Designing a minibinder against a DUF3284 domain-containing protein

One tyrosine stands out on this target, a DUF3284 domain-containing protein from Erysipelotrichaceae. It projects from a helix, and the first two helices of the 63-residue starting binder gather around it. Every structure and outcome here comes from computer prediction, with nothing measured in an assay.

Target sequence: MTLEKFDNSEYIQVSELLNVSSKTFFDEIVRSILGDIQRQTNRKMHASQLKSGLTYKKKISGRSSKNAEVIIKILECVPSKIYSASFTSEIDITTVTYEIEEKEENKICVTYTETFKLLSGKKLRSQSKLHKMYLHKKSEKKSRKLLKHIEEYILMNQNKE

Starting binder: DDDDDDIDEFLRRIYYQSFFFVSYLLKKAGGNSEEAARVLSFLLRFFDDPEELEDFLDFFFND

This is the structural model for those sequences.
Amino acid sequence: MTLEKFDNSEYIQVSELLNVSSKTFFDEIVRSILGDIQRQTNRKMHASQLKSGLTYKKKISGRSSKNAEVIIKILECVPSKIYSASFTSEIDITTVTYEIEEKEENKICVTYTETFKLLSGKKLRSQSKLHKMYLHKKSEKKSRKLLKHIEEYILMNQNKE
Amino acid sequence: DDDDDDIDEFLRRIYYQSFFFVSYLLKKAGGNSEEAARVLSFLLRFFDDPEELEDFLDFFFND
Repeated sequence: MTLEKFDNSEYIQVSELLNVSSKTFFDEIVRSILGDIQRQTNRKMHASQLKSGLTYKKKISGRSSKNAEVIIKILECVPSKIYSASFTSEIDITTVTYEIEEKEENKICVTYTETFKLLSGKKLRSQSKLHKMYLHKKSEKKSRKLLKHIEEYILMNQNKE
Repeated sequence: DDDDDDIDEFLRRIYYQSFFFVSYLLKKAGGNSEEAARVLSFLLRFFDDPEELEDFLDFFFND
């Protein structure tokens, strides 16, 4: 019996303290999401339209996989508190969640959570435990960097004004 | 082949994490050369090296 849980594909969670307000951080996420939707679908949307259930598709091409399709669905979008989306491919479903907790004026804790599940009867082609641990650690490192880069971007823009 | 599958899996995960932010930054970069330089600097610092960034951009743009 193969133990699917050794794949390290189920759960990533990181938290960072950022020196920005909850509104500013969330507004930057929203602005970014609206830009992505416009790029992927040619739909120019307003922030109030980012509702649970909003769905769009993207075709992606990698080295071994050409024109694979991913279905992107907004799961939750609560101003200054939470943003969540799911990504469904042929073999798996991944959910990402950004949770914002205001600690002080202009100091927030952002928790990024990523979960994945293989669809029934599917397996990742790579079965190497070392490769999976490496990808998991690399993805965790990238999520921490992303939060810090968003903070840096916000702070740079505030200083320009 | 297995290396290519691992790279594709990694690129999908990075895309899911950052797709909105990268798309937004690239849109801003189209506005002027000063913003483009700042966006490139962010992307180069986010990715471990230029090859990783290039792989991601190819994956991201589906070209």

The tyrosine is Y153, on a site built from helices, strands and loops. Edits always refer to the binder, and each design is made from and compared with the incumbent, the best design so far.

Design 1, E9I/Y16L/F20P/Y24R, is predicted to stabilize the complex and becomes the incumbent. All four edits are in helix 1. E9 only grazes target L124, whereas I9 packs against I91, F116 and L124, a sensible home for a hydrophobic side chain. L16 keeps the tyrosine's contacts with target V70 and F87. P20 retains target S32 and I33, trading I29 and Y98 for D36, and R24 turns a hydrogen bond with target E28 into a salt bridge. The credit cannot be divided among them.

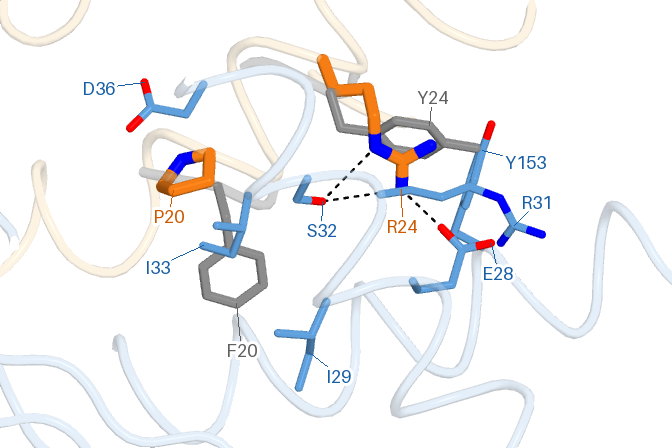
Y24R and F20P near target E28, S32, I33 and D36, with old side chains gray, new ones orange and target residues blue. These views use one predicted model apiece and draw its polar contacts as dashes; a bond that most other predictions lack is treated as absent in the text.

Design 2, D4E/F19V, scores far below the incumbent and is dropped. It has no reliable pose, so its contacts are unknown. D4 hardly meets the target, while F19 rests on target D36, R39 and K58. Valine's shorter reach and weaker helix preference make it the likelier culprit.

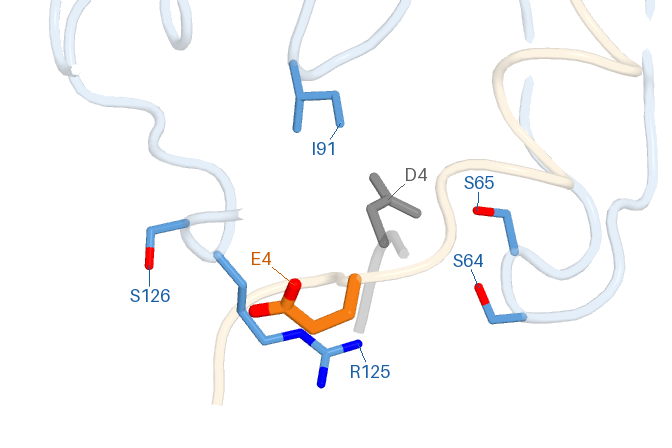
D4E near target S64, S65 and R125, with the variant laid onto the earlier design's pose.

Design 3, R13P/L16R/K28R, is disfavored by the calculation and cannot be placed with confidence. Binder R13 forms salt bridges with target E10 and E114, which proline cannot supply. L16R brings charge to the nonpolar target V70 and F87. Either could matter more than the conservative swap beside Y153.

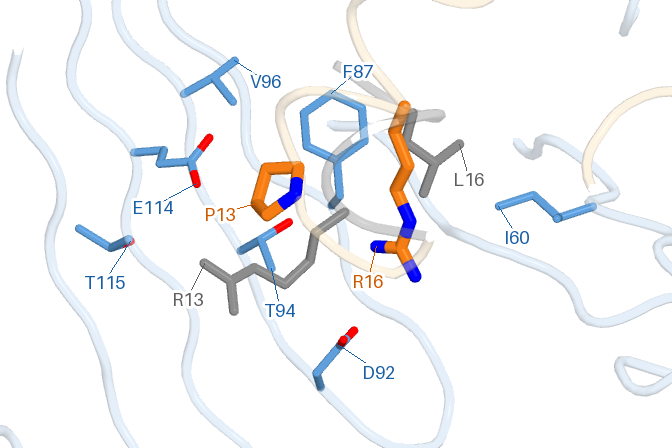
R13P and L16R near target I60, F87 and E114.

Design 4, I7W/F10L/F21Q/D63N, is expected to reduce affinity sharply, and its pose is uncertain. Binder I7 and D63 contribute little contact, but F10 lies on target L135 and K138, and F21 on L146, H149, I150 and Y153. A polar glutamine in that largely hydrophobic patch is a plausible cost.

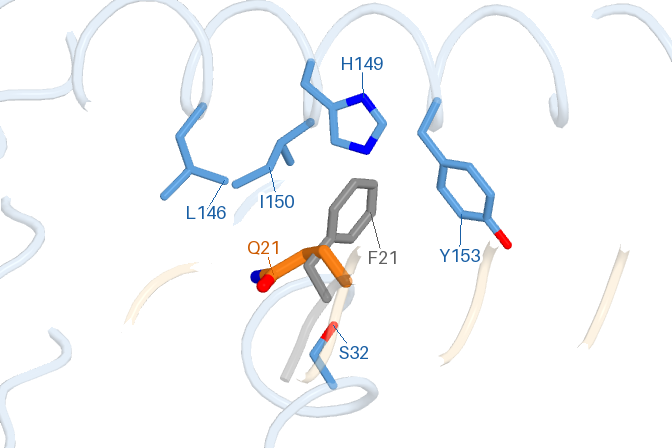
F21Q near target L146, H149, I150 and Y153.

With design 5, D8E/F19N, predicted affinity is much lower, and no trustworthy pose emerges. The incumbent's D8 hydrogen bonds to target R63 and S64, and a longer side chain might disturb that. This is also another large loss in which the F19 ring disappears, though neither case isolates it.

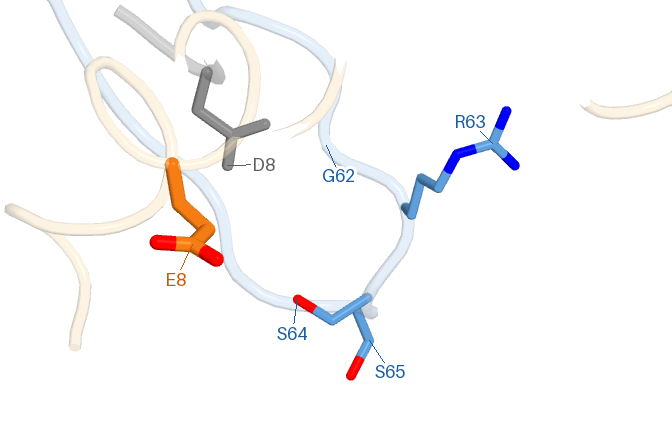
D8E near target G62, R63 and S64.

Design 6, D6E/E35K, is strongly disfavored and leaves the binding mode unresolved. Binder D6 hydrogen bonds to target Q127, and E35 in helix 2 pairs with target K160. Reversing that charge could turn attraction into repulsion, although the D6E contribution is unknown.

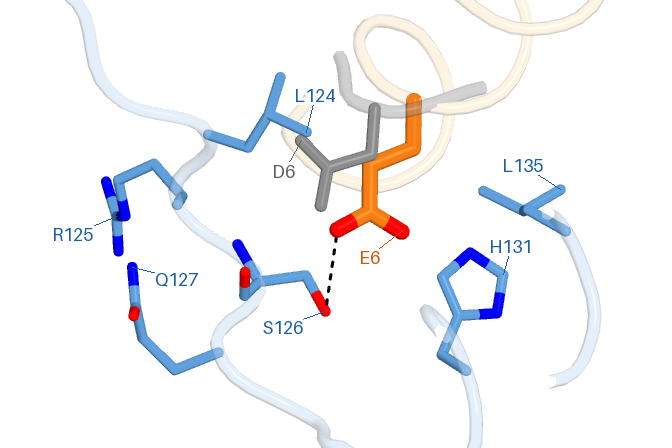
D6E near target S126, Q127 and H131.

Design 7, Q17K/D55Y, is expected to enhance affinity and takes over as incumbent. Q17 hydrogen bonds to target Y112, whereas K17 makes a salt bridge with E114 and a hydrogen bond to S143. In helix 3, D55Y gives up a salt bridge with target R63 for a glancing contact with I60. The lysine's new charge pairing looks like the better explanation, but the edits arrive together.

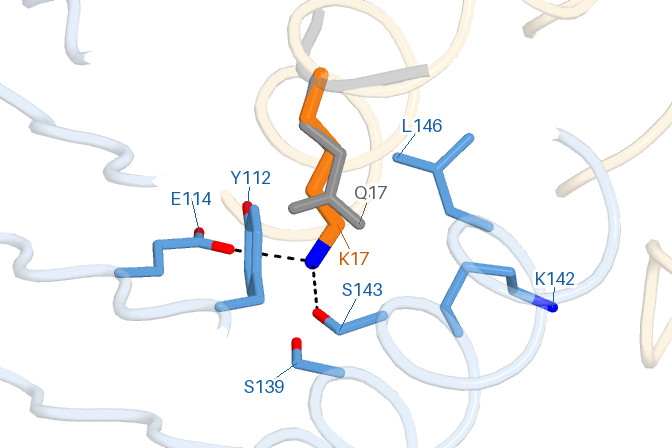
Q17K near target Y112, E114 and S143.

Design 8, P20R/K28E, is predicted to destabilize the complex greatly, with no dependable pose. Compact P20 fits against target S32, I33 and D36, where arginine may lack room. Binder K28 lies on target Y153 and M156 and hydrogen bonds to N157. Glutamate would remove its like-charge encounter with target K160, but that possible benefit does not rescue the pair.

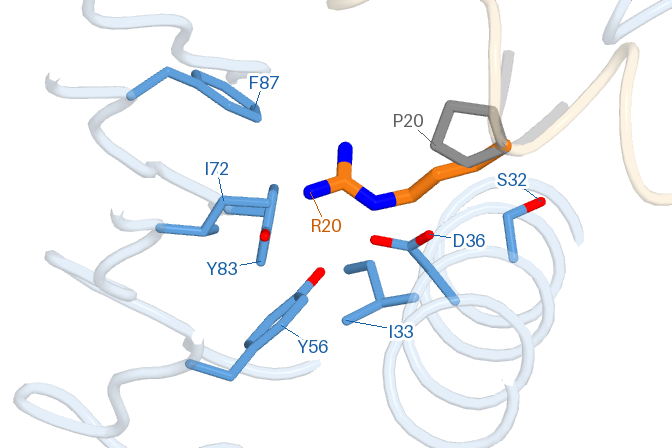
P20R near target S32, I33 and D36.

Design 9, F10S/F46I, scores far below the incumbent and also lacks a credible pose. Binder F10 covers target L135, K138 and S139, while F46 in helix 2 lies along K142, K145 and L146. Lysine stems offer useful packing surface, and giving up both rings probably leaves too much of it uncovered.

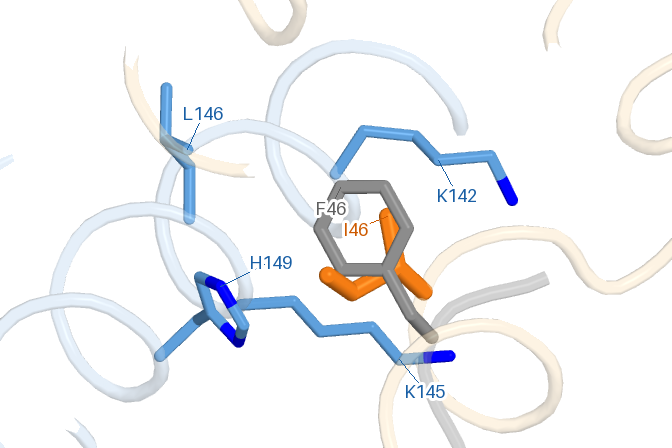
F46I near target K142, K145 and L146.

Design 10, L25A/F42M, scores above the incumbent and replaces it. A25 keeps target Y153 but lets go of H149. Where F42 packs only on target H149, M42 also reaches E152, Y153 and M156, and binder V22 and V39 gain contacts nearby. A smaller residue alongside a flexible one may let both helices settle more snugly.

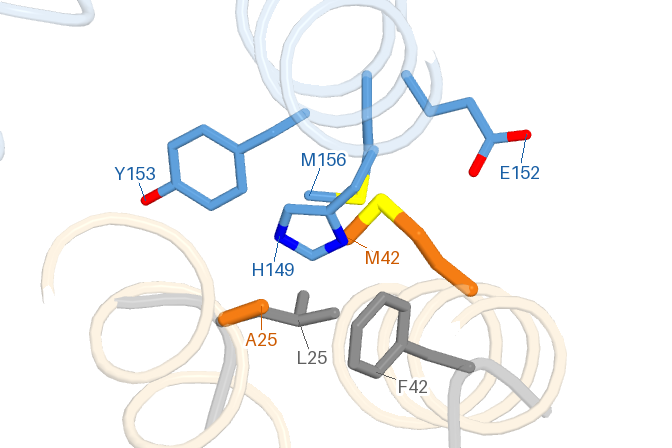
F42M and L25A near target H149, E152, Y153 and M156.

Design 11, F10Y/D58K/F59N, is favored by the calculation and is carried forward as the incumbent. Y10 preserves the ring's contacts with target L135, K138 and S139. In helix 3, binder D58 has no consistent partner, but its lysine replacement packs on target S61 and hydrogen bonds to the G62 backbone. N59 keeps target I60 and S61 and adds a bond to the S61 backbone. These polar contacts may help secure helix 3.

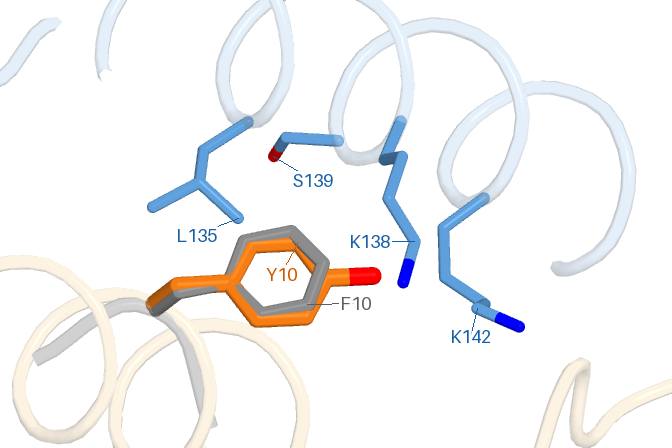
F10Y near target L135, K138 and S139.

For design 12, L11E/D48T, predicted affinity is lower, so the incumbent stays. E11 adds a salt bridge to the leucine's packing on target R63, but binder D4 and I7 lose their hold on that arginine. In the loop after helix 2, T48 only brushes target K142 and K145, both salt bridge partners of D48. The losses apparently outweigh the new pairing.

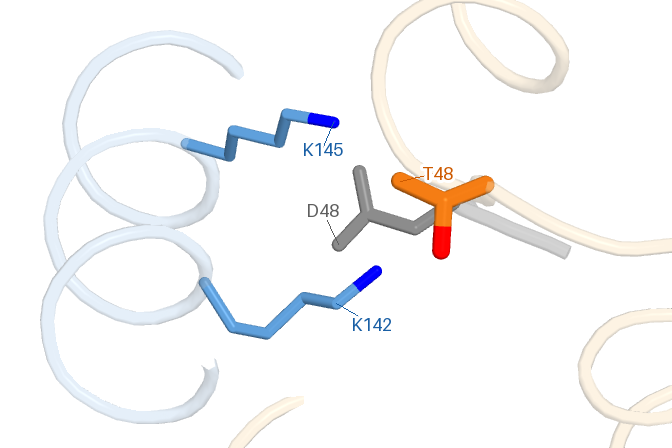
D48T near target K142 and K145.

Design 13, I7W/Y15W/R24S, scores below the incumbent. W7 keeps target R63 and exchanges H131 for L135 and K138, while W15 has the same partners as the tyrosine. The clearest loss is at S24, which forfeits arginine's salt bridge with target E28 and its packing on Y153. Binder K28 also slips off target Y153 and N157, suggesting that this end of helix 1 loosens.

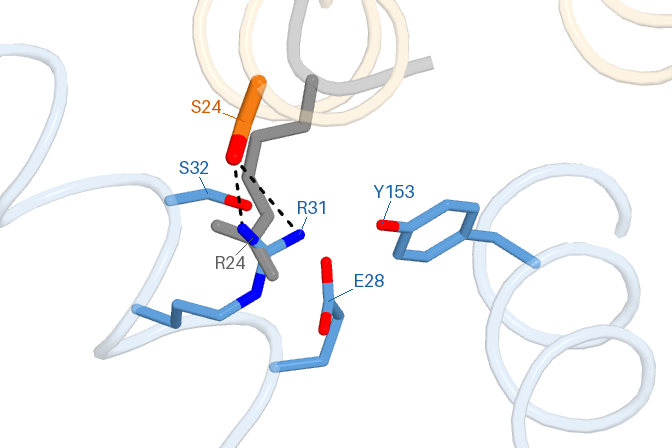
R24S near target E28, R31, S32 and Y153.

Design 14, E35Q/F46Q, leaves predicted affinity about unchanged and is not adopted. Position 35 has little contact before or after. Q46 still packs on target K145 and L146 and adds hydrogen bonds to the K142 and L146 backbone. A ring is therefore not essential here, which shifts suspicion in design 9 toward F10S or isoleucine's branched shape.

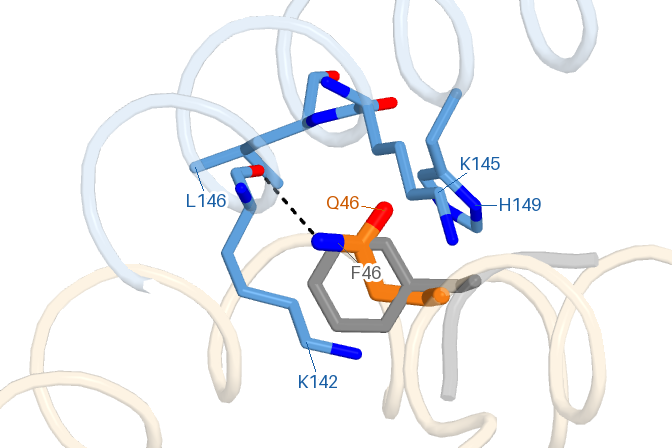
F46Q near target K142, K145 and L146.

Design 15, D8K/E52K, is predicted to destabilize the complex severely, and no convincing pose remains. Binder D8 sits by target R63 and K66, and E52 in helix 3 bridges target K138 and K142. Both edits put positive charge where it faces more of the same, so repulsion is a reasonable inference.

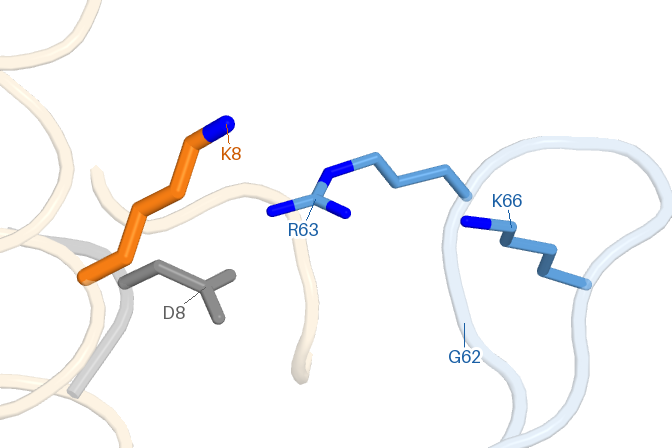
D8K near target G62, R63 and K66.

Design 16, I9T/D48S, scores level with the incumbent, which stays. T9 keeps target F116 but loses L124. S48 replaces the aspartate's salt bridges with a hydrogen bond to target K145, while binder D63 gains a bridge to target K58. The charge at 48 seems dispensable, so its loss alone is unlikely to explain design 12.

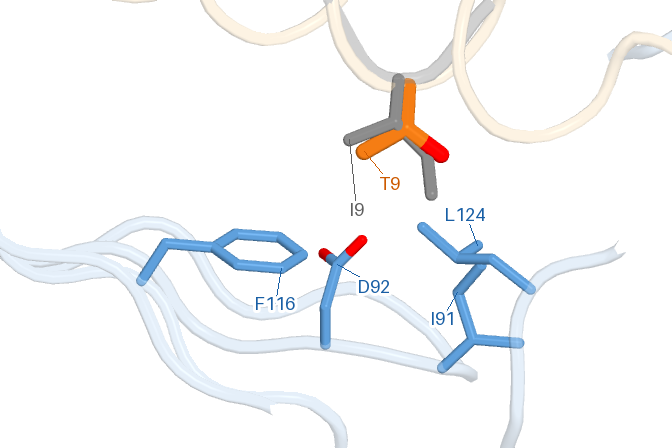
I9T near target I91, F116 and L124.

Design 17, F21L/D49F, is expected to reduce affinity and is set aside. F21 spans target I29, S32, Y98, L146 and I150. Leucine keeps the last two and adds H149, but no longer reaches across the pocket. In the binder's loop, F49 merely packs on target K138, where D49 forms a salt bridge. Either loss could be responsible.

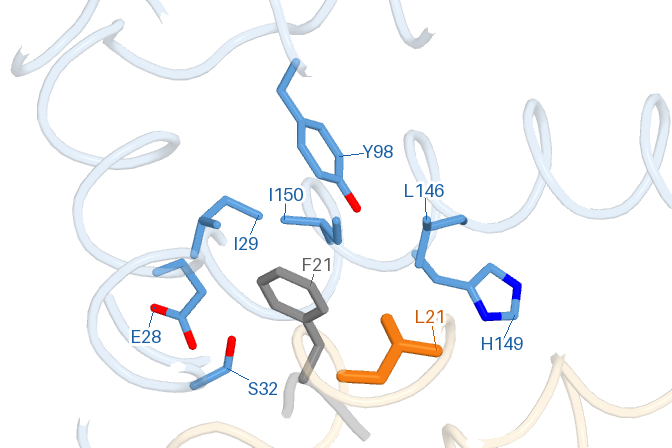
F21L near target I29, Y98, L146 and I150.

Design 18, I9F/R13S/R24S/K28N, is heavily disfavored by the calculation. F9 keeps target F116 but loses L124. S13 has only a hydrogen bond to target E114 in place of bridges to E10 and E114, and S24 loses the bridge to E28. N28 scarcely meets target Y153 and drops the N157 bond. Shortening these basic side chains probably weakens attachment along much of helix 1.

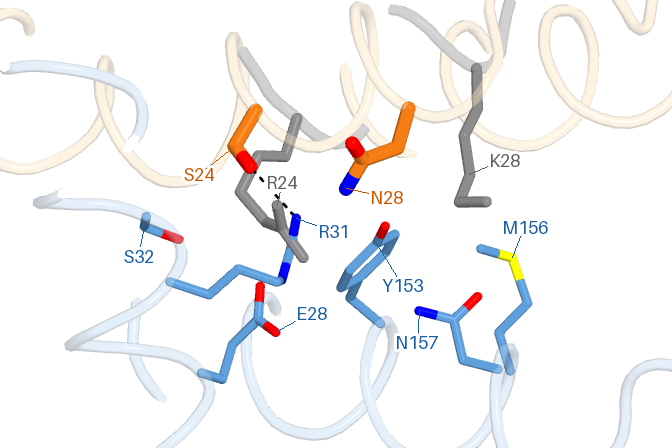
R24S and K28N near target E28, R31, Y153 and N157.

Design 19, D8Q/E35Q, makes essentially no difference to predicted affinity, and the incumbent stands. Q8 packs on target R63 instead of bonding to its backbone, and position 35 stays clear of the target. Neither acid is required in this background, which points toward F19N in design 5 and toward added repulsion or E52K in design 15.

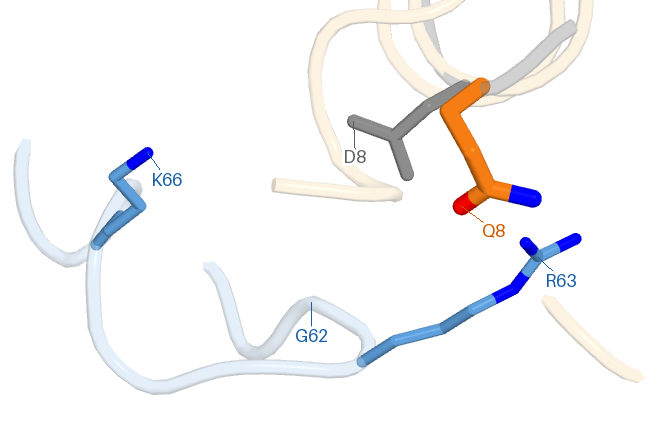
D8Q near target G62, R63 and K66.

The best overall is design 11, carrying E9I/F10Y/Y16L/Q17K/F20P/Y24R/L25A/F42M/D55Y/D58K/F59N. It scores far above the starting binder and has a confidently predicted interface.

Final binder: DDDDDDIDIYLRRIYLKSFPFVSRALKKAGGNSEEAARVLSMLLRFFDDPEELEYFLKNFFND

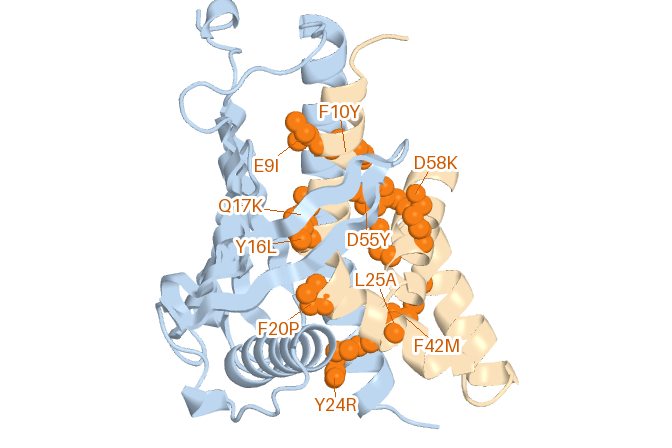
The final complex, with the target pale blue, the binder pale orange and side chains that differ from the start as orange spheres.

What the predictions favor, with the caveat that edits always come in groups, is a helix 1 combining hydrophobic packing with well-placed positive charges. Its apparent anchors are aromatic rings at 10, 19 and 21, with F21 reaching across to target I29 and Y98. Leucine suits 16, against target V70 and F87, and a compact residue suits 20. Long basic side chains belong at 13, 17 and 24, facing target E10, E114 and E28. Around target Y153, the favored binder combination is A25, K28 and M42.

Elsewhere, the calculations favor keeping binder D49 and E52 acidic opposite target K138 and K142, and giving 58 and 59 polar side chains that can bond to the target backbone at S61 and G62. Binder positions 8, 9, 35, 46 and 48 tolerate certain neutral polar replacements without predicted gain. The things to avoid are shrinking the helix 1 rings, trimming its basic side chains, crowding 16 or 20 with arginine, and pointing lysines at the target's own positive patches.